Side-chain swaps in a nanobody designed against a bacterial MmcQ/YjbR family protein

Target, a putative DNA-binding protein of the MmcQ/YjbR family: MAALHDKIRQICLDLPETFEQEAWGDPTFRVRNKIFCMVKQGDGRISAWIKAPEGMQQVLIDAAPERFFRPPYVGHKGWVGIRLDDAPDWAEVVMHVRRSYDLIAPEKLRRQKDDPDKRE

Starting nanobody (VHH): QVQLQESGGGLVQAGGSLRLSCAASGTISGINFMGWYRQAPGKERELVAGIDIDGGTKYADSVKGRFTISRDNAKNTVYLQMNSLKPEDTAVYYCAVELYFDADDGTFYQYWGQGTQVTVSS

Backbone model:
Amino acid sequence: MAALHDKIRQICLDLPETFEQEAWGDPTFRVRNKIFCMVKQGDGRISAWIKAPEGMQQVLIDAAPERFFRPPYVGHKGWVGIRLDDAPDWAEVVMHVRRSYDLIAPEKLRRQKDDPDKRE
Amino acid sequence: QVQLQESGGGLVQAGGSLRLSCAASGTISGINFMGWYRQAPGKERELVAGIDIDGGTKYADSVKGRFTISRDNAKNTVYLQMNSLKPEDTAVYYCAVELYFDADDGTFYQYWGQGTQVTVSS
């Protein structure tokens, strides 16, 4: 649990101008105070909730229902839940978190995220 | 603009009781969550209790059975009844309300009170 949270925290906080703040007692990760990733334990398991492009939620769930699910409250808006408690593919998790960041963050920060010279 | 008015804090002996109140006013359109957080010196702010618009509640494990949260939707007011207080409950207590989470763009409409001190003496 703590090791999984620490890993998702590191992935999220590596992105430009990101900070962590709780909502409902659960960690959320935000850019310009907009949430792009939440860590949830409310279903007895640990998961990350991220925003996905239109149509991607169903594609992911159909392809790997053991790893992806429709989260409550925000799933109707296309967010997807990623199970973290069953040996996830962390390269895949990074990809989904970064994509969610790109859907939420302003263009300037997206360019900074992708520029190797400015990632310091 | 939403304004939060907290009251009911103070000094109390261990074993005693306090009741916190938080009234929300201003441009209010559908409060989905009202809750209490606390922060002791040198510690991170933690959720103590929360209540949603349907009456669903959430409590920190350390206060279950001792604290009771309730809300009056007509008055946009949340209450925290704190019984069997312990010195470990000493903290600044902050009221928080959540109006809306916009899942389309990630915007989280949340407001915080200024905090009220609760001090429990042994």

The site on the target comprised strand residues A23, D26, R30, K34, I35, M38, K40, K51 and W79, loop residues W24, N33, Y73, V74 and K77, and helical I104. It thus combined aromatic and aliphatic surface with several basic side chains. All structures and binding effects described here were computed, and none were measured. Both chains are numbered sequentially, without an antibody numbering scheme, and every swap refers to the nanobody. Each mutant was made from, and compared with, the best design up to that point, called the baseline. The starting nanobody could not be placed on the target with confidence.

Mutant 1. F33Y in CDR1 and D104F in CDR3 were together expected to reduce affinity. The swaps added a hydroxyl to one ring and replaced a carboxylate with another ring. Neither the baseline nor the mutant had a reliable binding mode, so contacts could not explain the decline.

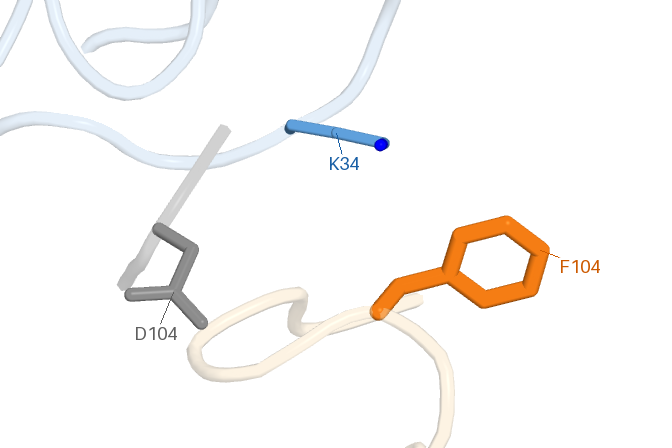
D104F near target K34, with the old binder laid onto the new pose; in close-ups the old side chain is gray, the new one orange and target residues blue. Here and below, any dashes link polar atoms that lie close in one sampled model; some don't hold up in repeat predictions, and the text doesn't count them.

Mutant 2. I53Y in CDR2 left the expected affinity about the same. The tyrosine offered a ring and a hydrogen-bonding group in place of a branched aliphatic chain, but it found no lasting partner on the target. The starting design remained the baseline.

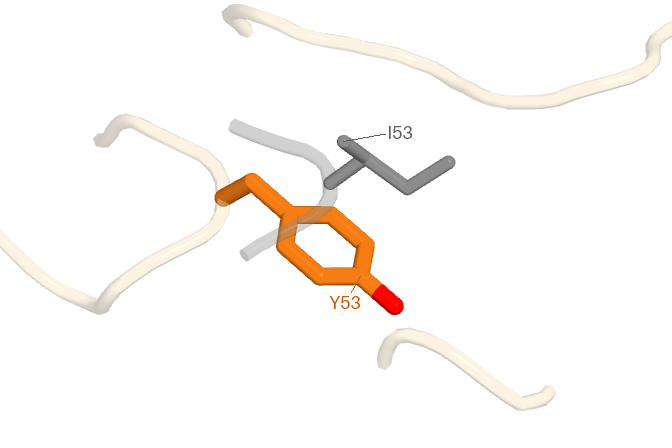
I53Y, with no target residue close enough to be drawn.

Mutant 3. Combining D52Y in CDR2 with A103H and Q110Y in CDR3 was expected to lower affinity. All three swaps introduced aromatic rings, which can bury considerable surface when suitably positioned. The binding mode nevertheless stayed uncertain, and no single swap could be blamed.

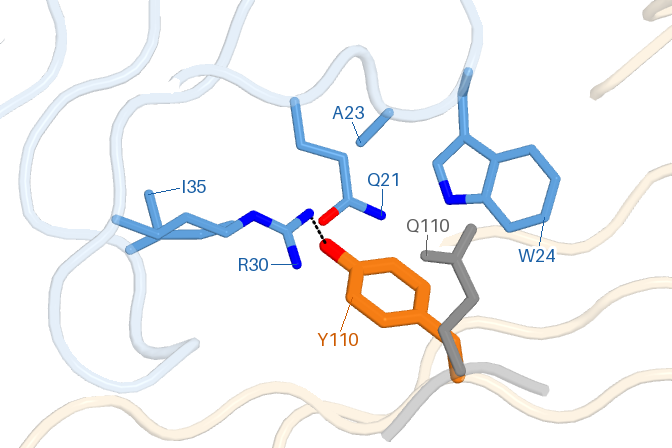
Q110Y with target Q21, A23, W24, R30 and I35.

Mutant 4. G106M in CDR3 was also expected to reduce affinity. No dependable contacts were available before or after the swap. Glycine permits backbone angles and close approaches that other residues disfavor, and the loop may have needed that freedom.

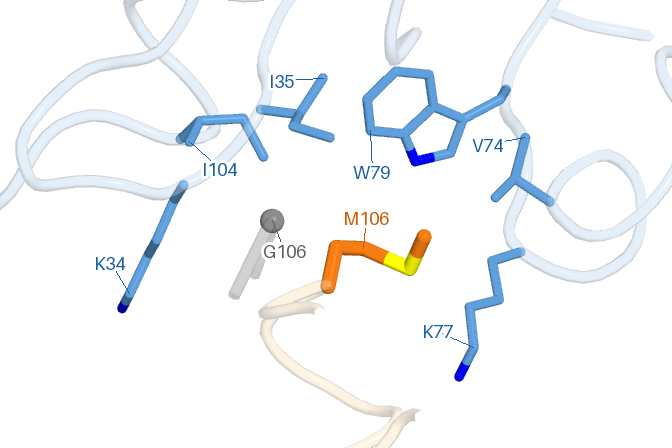
G106M with target K34, I35, V74, K77, W79 and I104.

Mutant 5. For the CDR3 pair E98R and G106S, a loss of affinity was expected. The nanobody's placement remained unresolved. Reversing a negative charge might have been unfavorable near a basic site, and even a small serine restricts the backbone more than glycine, but these effects were not separated.

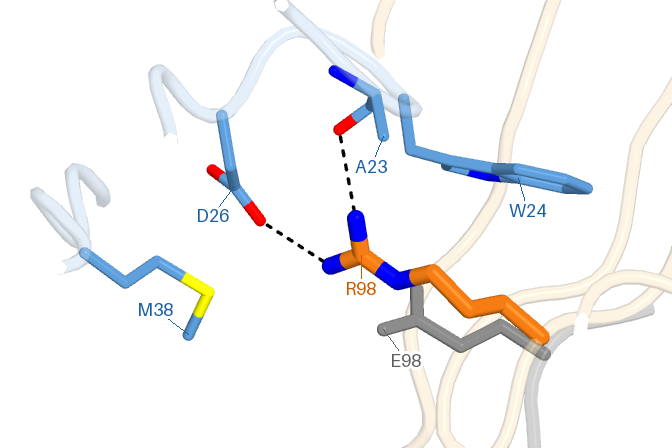
E98R with target A23, W24, D26 and M38, the old binder being laid onto the new pose.

Mutant 6. D52Y in CDR2 with G106I in CDR3 lowered the expected affinity, again without yielding a trustworthy orientation. Methionine, serine and isoleucine at nanobody position 106 had now each appeared in a poorer design. This suggested a preference for glycine, although only methionine had been tested alone.

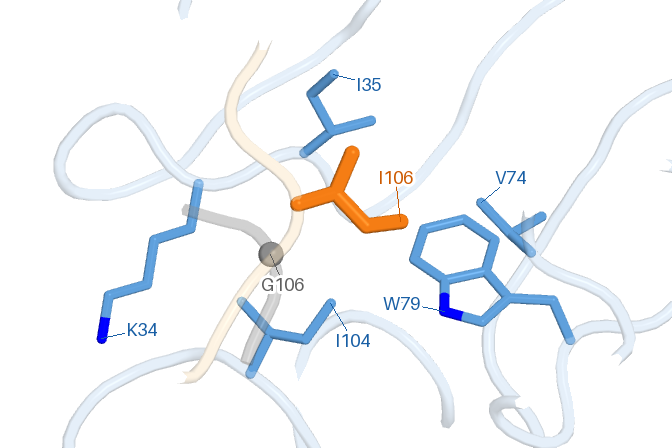
G106I with target K34, I35, V74, W79 and I104.

Mutant 7. A103P in CDR3 was expected to enhance affinity, and it became the baseline. Whereas the alanine version had no settled binding mode, P103 lay against target V74, K77 and W79, and its backbone hydrogen-bonded to target K51 and W79. Proline restricts the backbone while keeping a carbonyl that can accept hydrogen bonds. It plausibly held the loop in a suitable shape and supplied a compact nonpolar ring for this patch.

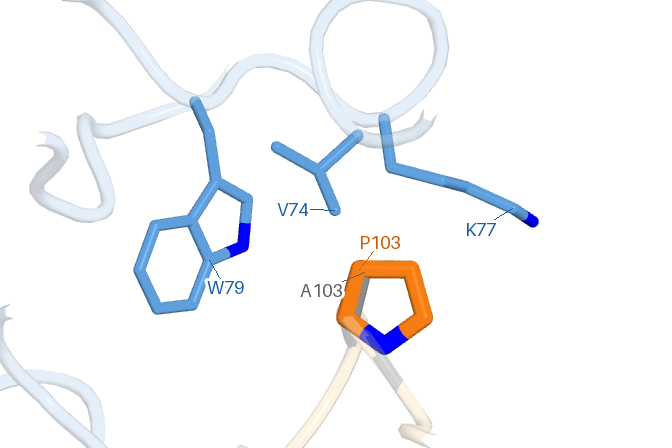
A103P with target V74, K77 and W79.

Mutant 8. With I31L in CDR1, G56D in CDR2 and F108I in CDR3, affinity was expected to rise greatly, and all three swaps were carried forward. I31 had made no persistent contact, but L31 nestled against target W24, M38 and Y73. Position 56 engaged the target neither before nor after. F108 had touched target A23, R30 and I35, of which the smaller I108 kept only I35.

The nanobody also shifted. Its I53 and D54 reached target Y73, the latter with a hydrogen bond, while its F33 lost packing against target W24 and its Y37 lost packing and a hydrogen bond with target E22. Leucine, which branches farther from the backbone than isoleucine, may have fitted the hydrophobic patch better, but the gain could be credited only to the combination.

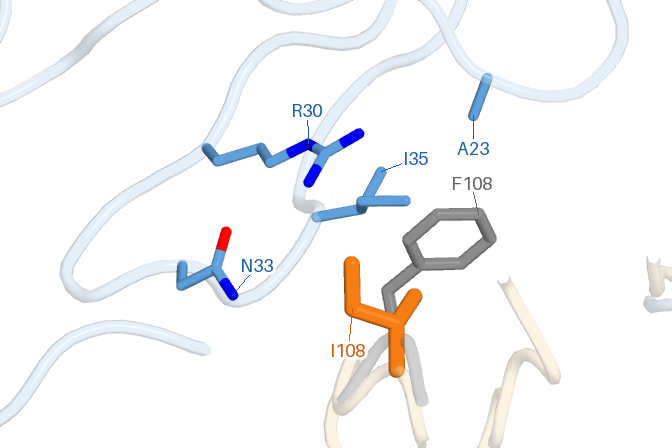
F108I with target A23, R30, N33 and I35.

Mutant 9. L31R and F33P in CDR1, together with P103I in CDR3, were expected to reduce affinity sharply. In the baseline, L31 sat on target W24, M38 and Y73, F33 only grazed target W24, and P103 met the patch around target W79. The mutant could no longer be placed reliably. Putting a charge on a nonpolar surface, constraining CDR1 and releasing the CDR3 proline constraint could each have contributed.

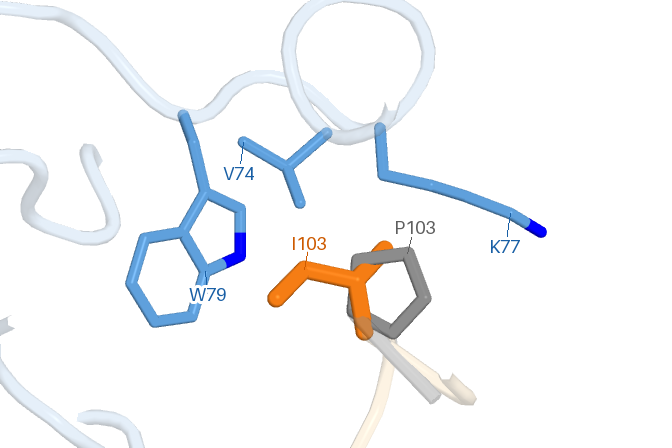
P103I with target V74, K77 and W79.

Mutant 10. L31W in CDR1, I53Y in CDR2 and D104W in CDR3 brought a large expected drop in affinity, and the defined binding mode disappeared. Previously, L31 had occupied the hydrophobic patch and I53 had touched target Y73. Nanobody D104 had formed a salt bridge with target K77 and a backbone hydrogen bond to target K51. Tryptophan could not preserve that charge pairing and may have been too bulky at position 31, though neither explanation was isolated.

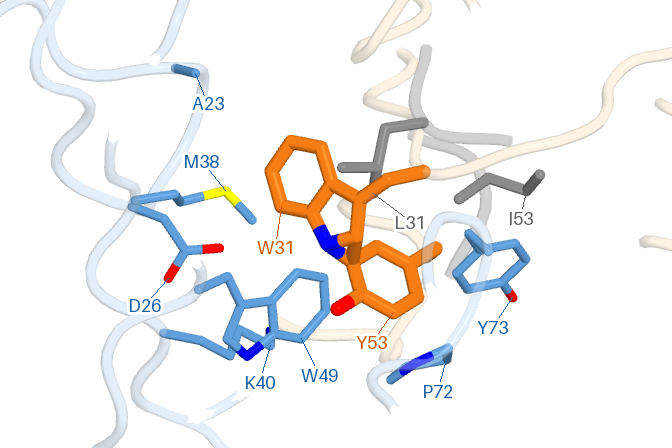
L31W and I53Y with target A23, D26, M38, K40, W49, P72 and Y73.

Mutant 11. The CDR3 swaps F101Y, D104E and I108F were expected to weaken affinity substantially. F101 had been lodged among target W24, I35, M38, V74 and W79, D104 had paired with target K77, and I108 had rested on target I35. No credible pose remained afterwards. Although the swaps were chemically conservative, a hydroxyl may have been unwelcome in the hydrophobic surroundings of F101, and the longer glutamate may have misplaced the charge. I108F also undid part of mutant 8.

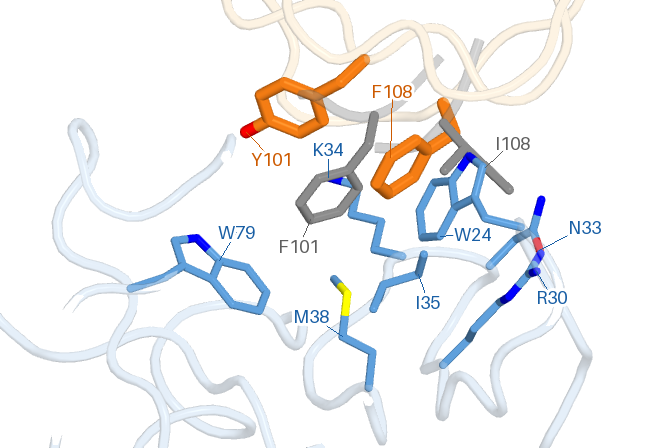
I108F and F101Y with target W24, R30, N33, K34, I35, M38 and W79, the mutant being laid onto the earlier design's pose.

Mutant 12. I53Y and D54T in CDR2 were together expected to enhance affinity, and the pair entered the baseline. I53 had touched only target Y73, whereas Y53 packed against both W24 and Y73 and hydrogen-bonded to target K40. T54 gave up the packing and hydrogen bond that D54 had made with target Y73, and nanobody L31 additionally reached target V74. Tyrosine appeared to suit a spot with aromatic neighbors and a nearby lysine. Its neutral result in mutant 2 suggested that any benefit depended on other swaps, possibly including D54T.

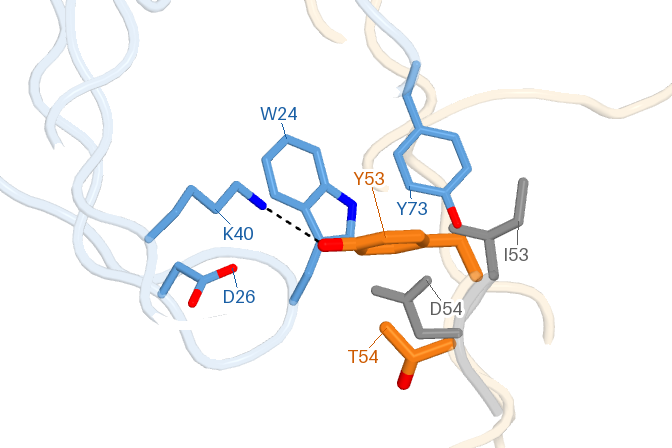
I53Y and D54T with target W24, D26, K40 and Y73.

Mutant 13. D105K alone, in CDR3, was expected to reduce affinity severely. D105 had only brushed target K34 and I104, yet the lysine version had no dependable binding mode. Such light contact did not explain the size of the effect. Repulsion from target K34 and other basic residues was a plausible cause, since charges interact without close packing.

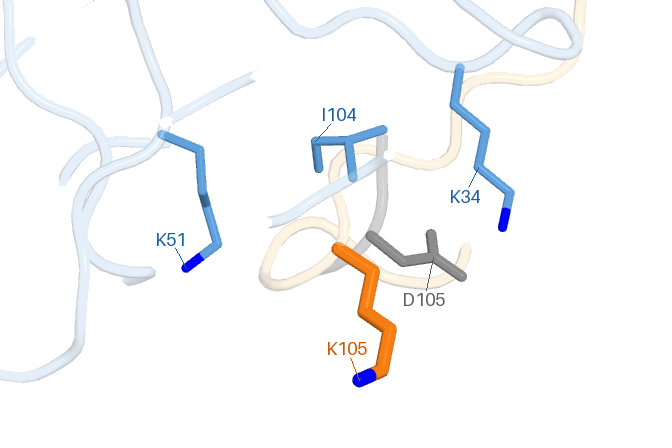
D105K with target K34, K51 and I104.

Mutant 14. For Y53P in CDR2 with L99D and I108F in CDR3, the expected affinity fell steeply. Y53 had engaged target W24, Y73 and K40, and L99 had packed against target A23 and W24 with a backbone hydrogen bond to W24. Neither replacement held a stable contact. F108 added target A23 to the R30 and I35 contacts that I108 now made.

The nanobody moved, and its L31 lost target W24, M38 and V74. In exchange, its F33 packed against target W24, its K58 hydrogen-bonded to the backbone of that residue, and its D105 formed a salt bridge with target K34. These gains apparently could not offset the lost hydrophobic packing.

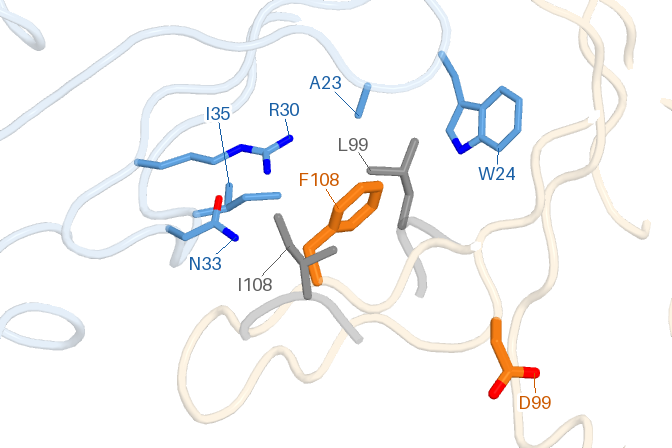
I108F and L99D with target A23, W24, R30, N33 and I35.

Mutant 15. D52G in CDR2 was expected to reduce affinity. D52 had made only glancing contact with target W24, glycine made no consistent contact, and nanobody I108 lost its packing against target R30. These small changes did not clearly explain the result. Added flexibility beside Y53 was one possibility.

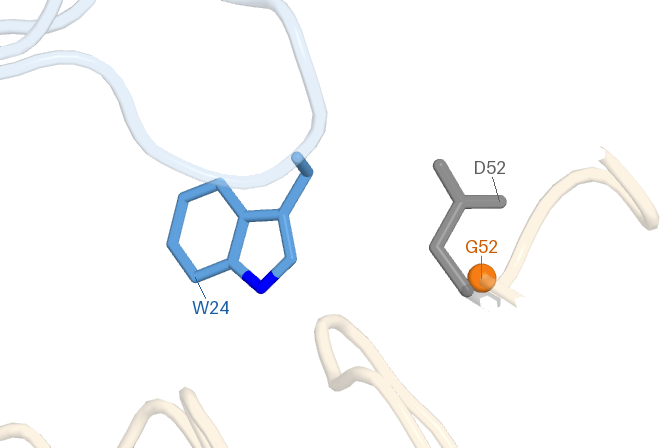
D52G with target W24.

The best design overall was mutant 12, which carried I31L, I53Y, D54T, G56D, A103P and F108I. Its interface was modelled with confidence, and its expected affinity was far above that of the starting nanobody.

Final nanobody: QVQLQESGGGLVQAGGSLRLSCAASGTISGLNFMGWYRQAPGKERELVAGIDYTGDTKYADSVKGRFTISRDNAKNTVYLQMNSLKPEDTAVYYCAVELYFDPDDGTIYQYWGQGTQVTVSS

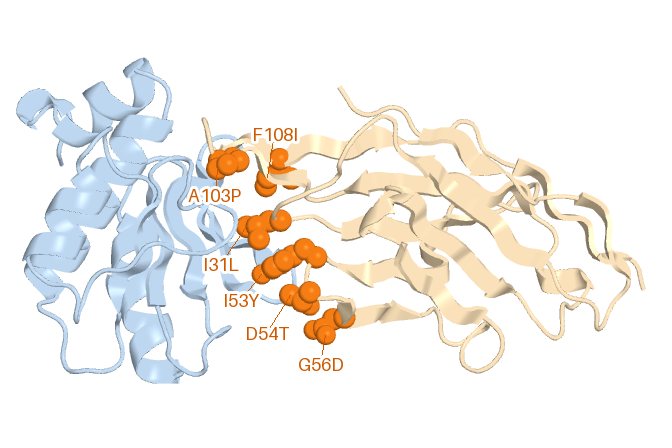
The whole final complex, with the target pale blue, the binder pale orange and side chains that differ from the start as orange spheres.

Taken together, the predictions favored a hydrophobic center with precisely placed polar groups. Nanobody L31, L99 and F101 surrounded target W24 and between them covered target A23, I35, M38, Y73, V74 and W79, suggesting a need for medium aliphatic chains at 31 and 99 and a nonpolar ring at 101. Tyrosine at 53 joined this packing and reached target K40. In CDR3, the predictions favored proline at 103 against target V74, K77 and W79, aspartate at 104 paired with target K77, and aspartate over lysine at 105. They also favored glycine at 106, whose backbone hydrogen-bonded to that of target I35, and a compact isoleucine at 108 against target R30 and I35.

The single swaps argued against positive charge at nanobody position 105, methionine at 106 and glycine at 52. Less certainly, because the evidence came from combined swaps, the predictions disfavored charge or bulk at 31, charge at 99, a hydroxyl at 101, proline at 53, and replacement of P103 or D104.